Interviewer: The target is an outer membrane protein beta-barrel domain-containing protein from Bacteroidota.

Target sequence: MKQTRLLVPWVFYCLLKSVCTFAQQPLPNNTLKLGKHPGSLYFTWGYNRDWYTKSTIHFRNTTTDNYDFTFIKAKAHDRPDLHDFYKLNNLTVPQYDMNIGYFFNDKHDLGIELSWDHLKYIVTDDQIIHVQGQIRGHQIDKDTLVTPDFVHLQHTNGNNYLMLNLVKRQKLWHSKYLDLSGIGKVGAGPLISYTISTVLGNNDEGYFHYHGVVAALSAGLKLDLFKYFFLQTNLQGAWVDYTNTKLGADHQGLATHHFYSLQYIYAFGFNYPIGKL

Starting binder: DMREILKAIIKEMKEKGDFSFFEFFFALSLAMYLIEESEDSGDEEDEEENRRLLRELLRLFFDYWRRNQ

Predicted complex (target, then binder):
Amino acid sequence: MKQTRLLVPWVFYCLLKSVCTFAQQPLPNNTLKLGKHPGSLYFTWGYNRDWYTKSTIHFRNTTTDNYDFTFIKAKAHDRPDLHDFYKLNNLTVPQYDMNIGYFFNDKHDLGIELSWDHLKYIVTDDQIIHVQGQIRGHQIDKDTLVTPDFVHLQHTNGNNYLMLNLVKRQKLWHSKYLDLSGIGKVGAGPLISYTISTVLGNNDEGYFHYHGVVAALSAGLKLDLFKYFFLQTNLQGAWVDYTNTKLGADHQGLATHHFYSLQYIYAFGFNYPIGKL
Amino acid sequence: DMREILKAIIKEMKEKGDFSFFEFFFALSLAMYLIEESEDSGDEEDEEENRRLLRELLRLFFDYWRRNQ
């Protein structure tokens, strides 16, 4: 949490330094108005709600413990927190999305985008799950009440998608102050996640590391106000493959699973045409 | 008119001593839009007033930033 608090303000600081330069120049509408549309940088900050398909989660540690068992079709949920979304000091506490992108200002309304989607994935406590395998030499193959002191698994700092996206924009409607566009995205990249867990009494406070891969597809609407400010909403579906989640304080346990996620994202952002620099 | 809206937003930000990122970027976009509109019309008096409003908005943001570090 604290280690990411300076990144978001730093990005805003850099954007504002560019605007300060623009504000101080008596000049020149003419570089943008020479009839060319140089590319357009943009930044977004958004909030998300998330839904997950059930996932079959395999837990194994046969080195410093003795377990090898599977939760069949476990339910998971997100952690809503719109309240902290507006606070400058708490920007990274809720489920958030941050994008930096560039629209090639050519005839195709095409762009490239780097995205960091911070979701929270929590295996729902106190659910009954079919557990198969062995736990410390004892075979199990039955429906089991999974309490937090037995097993708790959450990717809450977070279930993080770091993706490179291809972005397509199609203008739908425009007026003096407003532009409405459709936005489509396709992307993929690593999961750089942070998992907090308890497995058979062994707690892990977690750390950021590579957990697997993700691929996503999204569609949405972008409303530009006064050219520079925009609101955007997207639905994003992702295929998520966790292959490398470490468990326990010694990081000798391993969890693996895959699922689909649906994100409902709403965001605001700022477009900056390159000619204004 | 849109400049009076921008003035009202800036006044509210001053009086409250606080604002959201949404409020700031909305006002920022409006200020930049007004500067471009006044440049296109050739009205130098309006352009200078709009640039003054943008500078005031930026000063409010940086003062807020310093207080919250």

Designer: All structures and binding effects here are computed estimates, untested by experiment.

Interviewer: The first round changes the binder's third helix: R to W at position 51 and N to L at position 68. R51 hydrogen-bonds to the backbone of target F22 and Q25; N68 grazes target N89. Which way would binding move?

Designer: Downward, the prediction says, with no reliable pose left. Tryptophan probably cannot reproduce arginine's hydrogen bonds, though either replacement could be responsible.

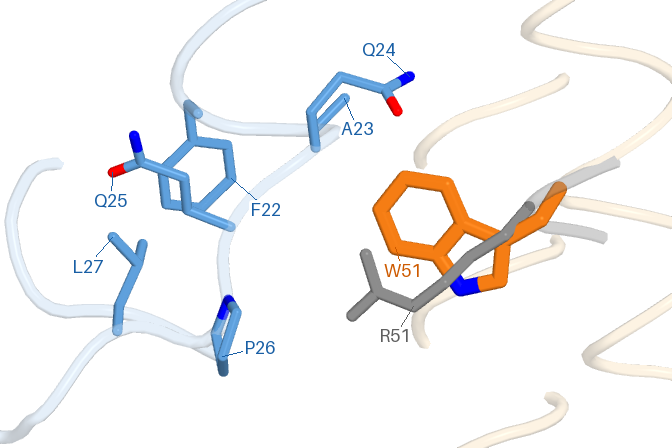
R to W at position 51 near target F22 and Q25, with the old side chain gray, the new orange and target residues blue. These views use one predicted model apiece and draw its polar contacts as dashes; a bond that most other predictions lack is treated as absent in the text.

Interviewer: In helix two, take F to L at position 21 and F to M at position 22. The first ring touches target F12, L88, L91 and F268, the second F229 and L231. Does this weaken the interaction?

Designer: No, it is predicted to tighten greatly, and this becomes the parent. L21 keeps target F12, L88 and L91, while M22 meets F229 and F268. Flexible hydrophobic chains may fit among these rings better than additional rings do.

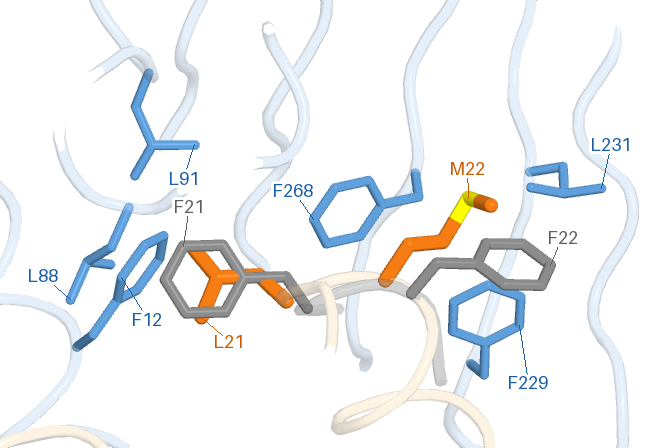
F to L at position 21 and F to M at position 22, near target F12, L88, F229 and F268.

Interviewer: F25 lies against target L16, F43, F229, F268 and F270, and W65 against Y13. True or false: F to Y at position 25 with W to Y at position 65 strengthens binding.

Designer: False; predicted binding gets much weaker. Y25 loses target L16 and F43, and Y65 has no lasting contact. A hydroxyl may be unwelcome in the greasy patch around position 25.

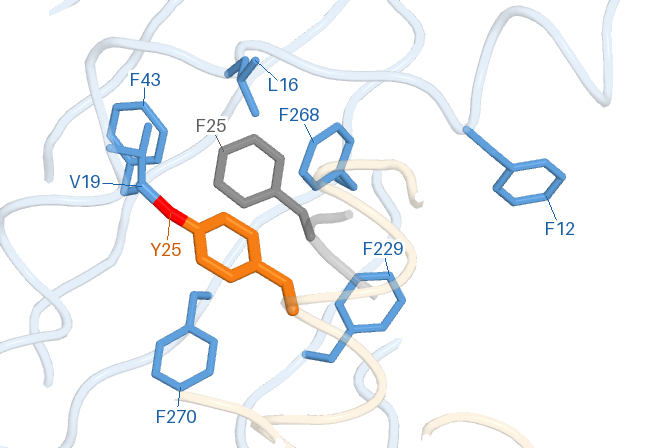
F to Y at position 25, near target F43, F229 and F270.

Interviewer: Consider L to F at position 21, M to F at position 22 and Y to V at position 33. L21 and M22 hold their hydrophobic patches; Y33 touches target Y177 and F226 and hydrogen-bonds to K176's backbone. The likely effect?

Designer: A large predicted loss. F21 touches more residues, but V33 reaches only target Y228. Restoring the rings probably undoes the earlier gain, and losing the tyrosine may add to that.

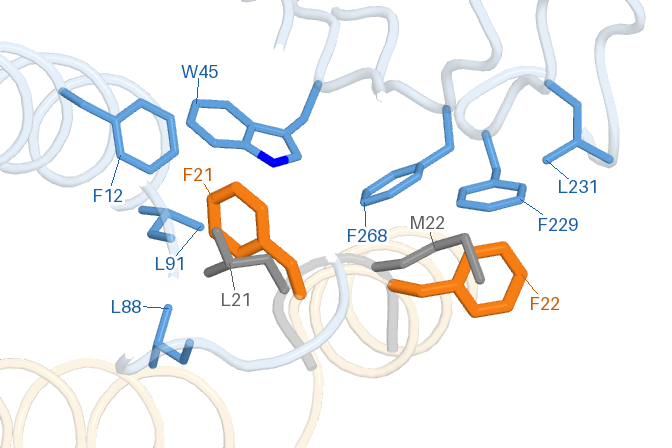
L to F at position 21 and M to F at position 22, near target F12, W45 and F229.

Interviewer: Next come M to P at position 2, F to L at position 25 and E to D at position 36. M2, starting helix one, touches target Y177 and F226, F25 sits among aromatics, and E36 forms salt bridges with target K227 and K276. Where does affinity move?

Designer: Upward in the model, giving a new parent. P2 keeps both contacts, L25 holds target F229, F268 and F270, and D36 keeps both bridges and hydrogen-bonds to Y228. Smaller side chains may seat the binder better, but the credit is shared.

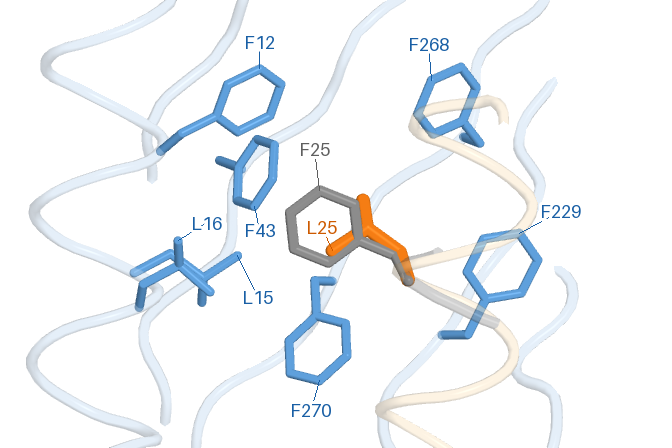
F to L at position 25, near target F229, F268 and F270.

Interviewer: M22 touches target F229 and F268; E39 brushes L27. Would M to F at position 22 with E to I at position 39 leave binding unaffected?

Designer: No, predicted binding drops sharply. F22 adds target L231 and I39 finds no partner, while binder S29 and Y33 each lose a hydrogen bond to target backbone. The rigid ring may nudge the helix out of place.

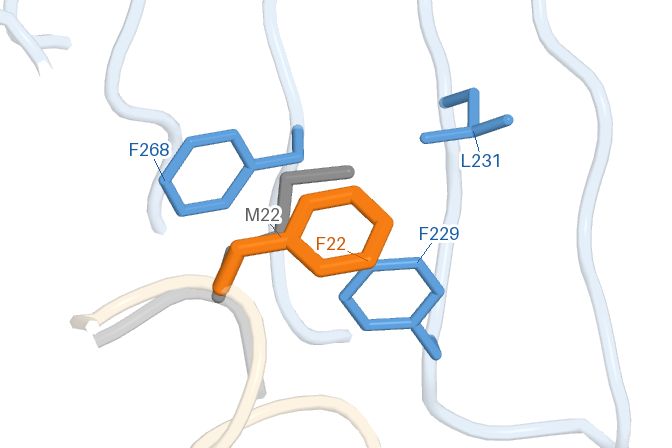
M to F at position 22, near target F229, L231 and F268.

Interviewer: Suppose the parent acquires P to E at position 2 and D to E at position 40. P2 rests on target Y177 and F226; D40 has no stable contact. Which way would binding go?

Designer: Nowhere; the estimate stays flat and the parent stays. E2 loses target F226 but hydrogen-bonds to Y177, perhaps an even trade. E40 remains free.

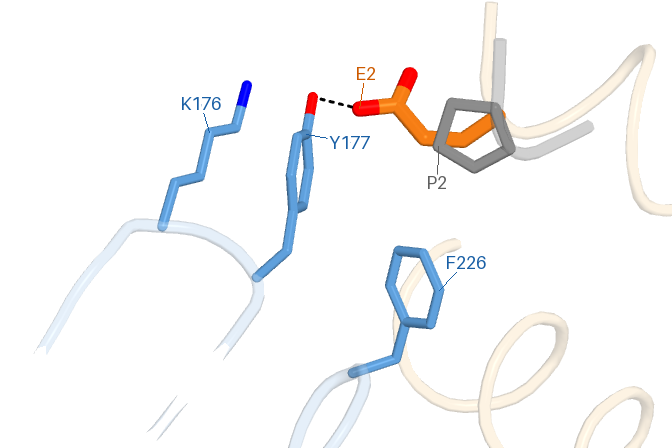
P to E at position 2, near target Y177 and F226.

Interviewer: M22 and L25 share target F229 and F268, and L25 also reaches F270. Do M to F at position 22 and L to S at position 25 weaken the interaction?

Designer: Yes, greatly, by prediction. S25 loses target F270, and binder S29 loses two backbone bonds. Serine is probably too small and polar here, and the ring at 22 may contribute again.

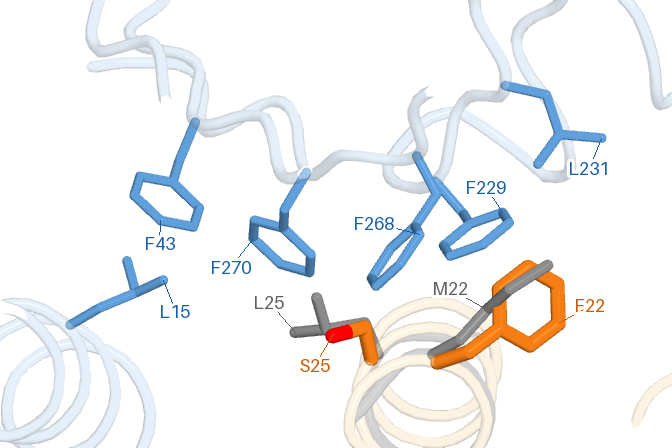
L to S at position 25 and M to F at position 22, near target F229, F268 and F270.

Interviewer: Now L to M at position 21, L to K at position 28 and S to D at position 29. L21 touches target F12, L88 and F268; L28 touches V19 and F270; S29 hydrogen-bonds to the backbone of L225, F226, Y228 and F229. True or false: binding strengthens.

Designer: False; modelled binding is far weaker, and the pose shifts. M21 loses target F12, K28 loses V19, and D29 trades the L225 and F226 bonds for K227. Burying charges is probably costly, and aspartate cannot donate hydrogen bonds as serine does.

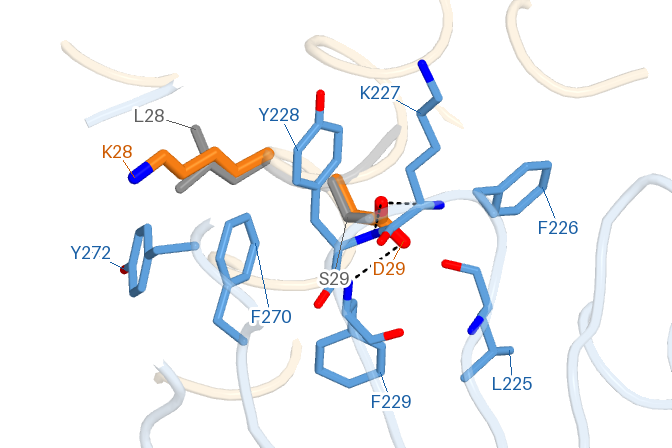
S to D at position 29 and L to K at position 28, with the old binder overlaid on the new pose, near target F226, Y228 and F270.

Interviewer: What about L to V at position 28, E to D at position 37 and, in helix three, E to P at position 47? L28 contacts target V19 and F270, E37 grazes K176, and E47 touches L27.

Designer: A predicted loss. V28 keeps its partners, D37 and P47 have little or no contact, and binder S29 loses three backbone bonds. Valine and proline suit helices poorly, which may disturb the fit.

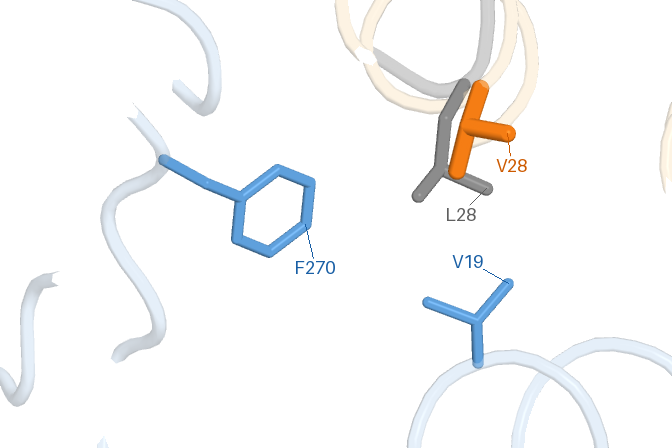
L to V at position 28, near target V19 and F270.

Interviewer: P2, F26 and L30 all touch target F226; P2 also meets Y177, and F26 meets L225 and F229. Where does affinity move with P to T at position 2, F to M at position 26 and L to Q at position 30?

Designer: Downward, as computed. T2 hydrogen-bonds to target Y177, M26 retains only F229, and polar Q30 alone of the three touches F226. That ring probably needs more hydrophobic cover.

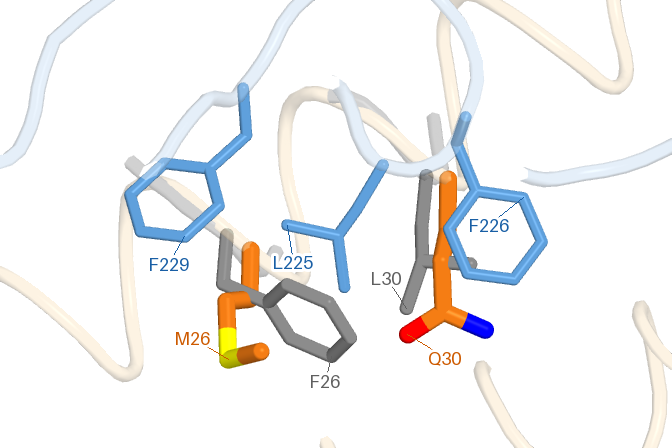
F to M at position 26 and L to Q at position 30, near target L225, F226 and F229.

Interviewer: F24 leans on target L16, and L25 on its three phenylalanines. Would F to Y at position 24 and L to M at position 25 leave binding unaffected?

Designer: No, it is expected to drop. M25 adds target F43 and G269, but Y24 almost leaves L16, and binder F26, L28 and S29 each lose a contact. Extra reach at one position may cost its neighbors.

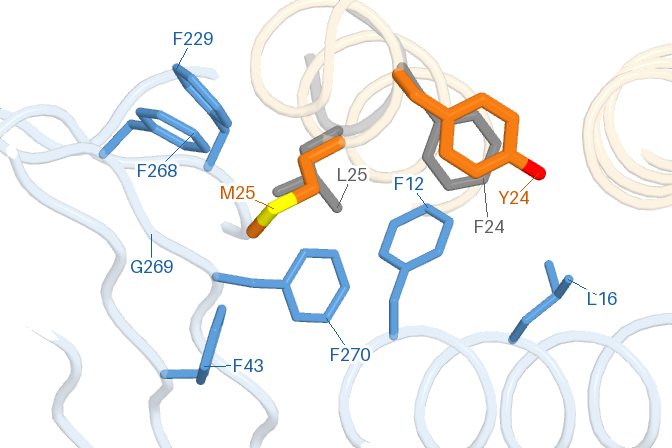
L to M at position 25 and F to Y at position 24, near target L16, F43 and G269.

Interviewer: Imagine L to V at position 25, L to V at position 30 and L to M at position 58. L25 occupies the aromatic patch, L30 touches target F226, and L58, in helix three, touches V19 and C20. Which way would binding move?

Designer: Downward, the model suggests. Both valines keep their partners, but M58 loses target V19 and binder S29 loses three backbone bonds. Short, branched valines may seat the helix less well.

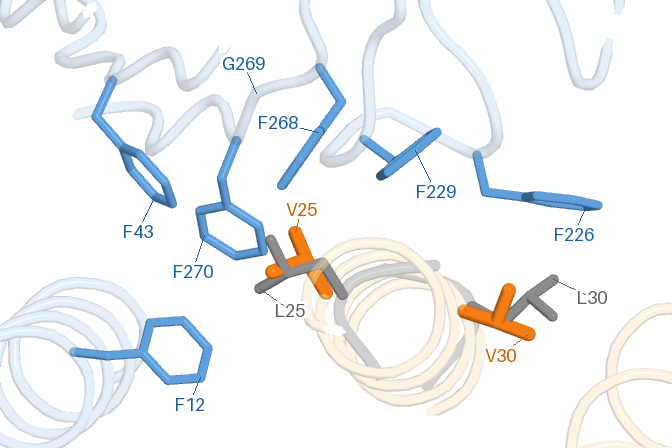
L to V at positions 25 and 30, near target F226, F229 and F270.

Interviewer: D18, in a loop, has no regular partner; Y64 touches target L88. Do D to E at position 18 and Y to S at position 64 weaken the interaction?

Designer: No, predicted binding is essentially unaffected, and the parent stays. Neither new residue holds a contact, so the tyrosine seems dispensable.

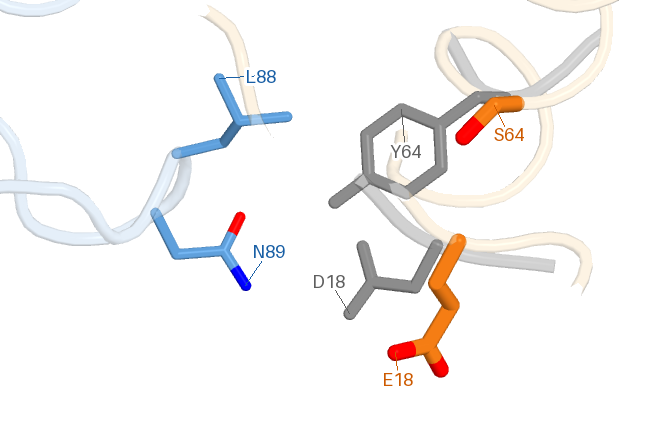
Y to S at position 64 and D to E at position 18, with target L88 and N89.

Interviewer: M22 and L25 share the aromatic patch, while R55 skims target A23. True or false: M to E at position 22, L to F at position 25 and R to A at position 55 strengthen binding.

Designer: False; computed binding is much weaker. E22 hydrogen-bonds to target Y266 but puts charge against F229 and F268. F25 swaps target F270 for F12 and F43, A55 loses touch, and binder S29 loses three backbone bonds. Charge and bulk may both hurt.

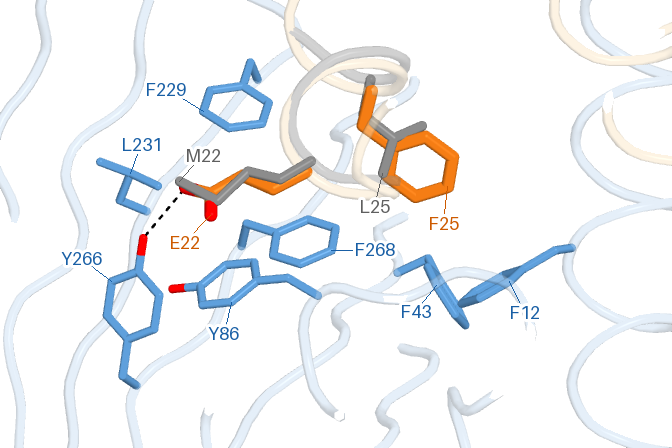
L to F at position 25 and M to E at position 22, near target F229, Y266 and F268.

Interviewer: What is the likely effect of I to M at position 5 and E to Q at position 12, in helix one, plus D to E at position 40? None has a persistent target contact.

Designer: A predicted gain, making this the parent. The new residues also stay clear of the target. Binder R55 gains a hydrogen bond to target A23's backbone, but the contacts don't explain why.

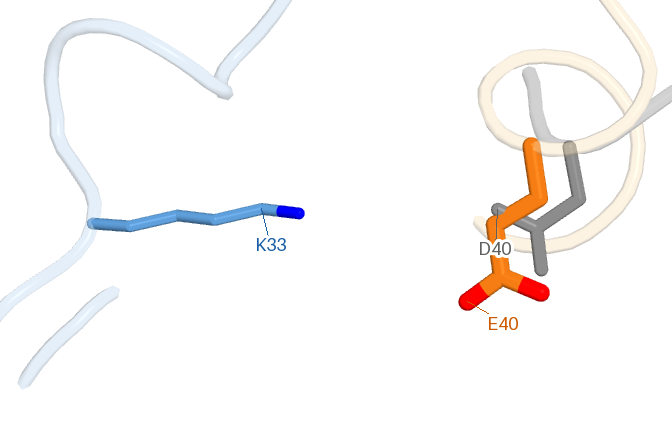
D to E at position 40, with target K33.

Interviewer: Take P to V at position 2, F to W at position 26 and D to Q at position 36. P2 and F26 flank target F226; D36 pairs with K227 and K276. Where does affinity go?

Designer: Steeply downward, by prediction. V2 nearly loses contact, W26 keeps the same partners, and binder S29 loses two backbone bonds. Q36 hydrogen-bonds to target K227 and Y228 but forms no salt bridges, so the missing charge plausibly matters.

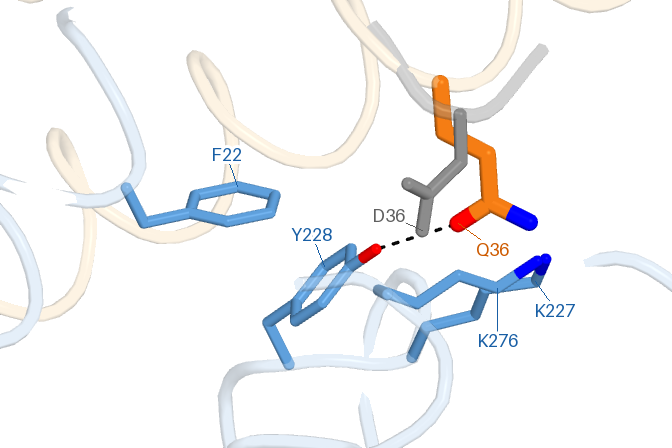
D to Q at position 36, near target K227, Y228 and K276.

Interviewer: Which design is best overall?

Designer: The parent carrying P2, M5, Q12, L21, M22, L25, D36 and E40. It has a confidently modelled interface and is predicted to bind far better than the start.

Its sequence: DPREMLKAIIKQMKEKGDFSLMEFLFALSLAMYLIDESEESGDEEDEEENRRLLRELLRLFFDYWRRNQ

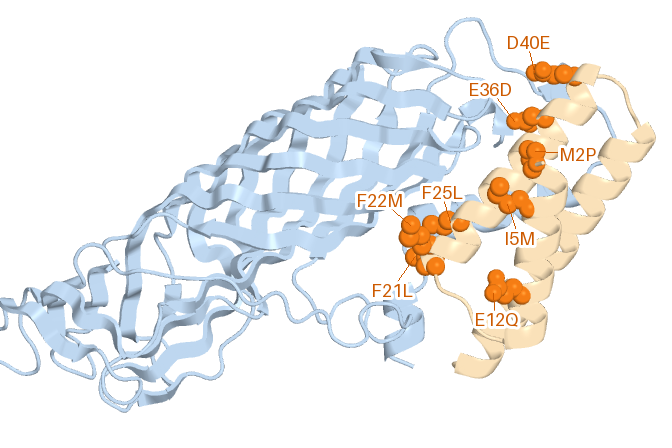
The final complex, with the target pale blue, the binder pale orange and side chains differing from the start as orange spheres.

Interviewer: What does this target want from a binder?

Designer: The predictions favor a largely hydrophobic second helix. Binder L21, M22 and L25 supply medium-sized, nonaromatic chains against target F12, F229, F268 and F270, while F26 and L30 cover target F226. Small S29 hydrogen-bonds to the target backbone, Y33 meets target K176 and Y177, and acidic D36 pairs with two lysines. Helix three adds R51's backbone bond and leucines against target V19.

Since the replacements came in groups, individual roles remain inferences. The predictions argue against rings at 21 and 22, replacing leucine at 25, charges at 22, 28 or 29, and anything that loosens S29's hydrogen bonds.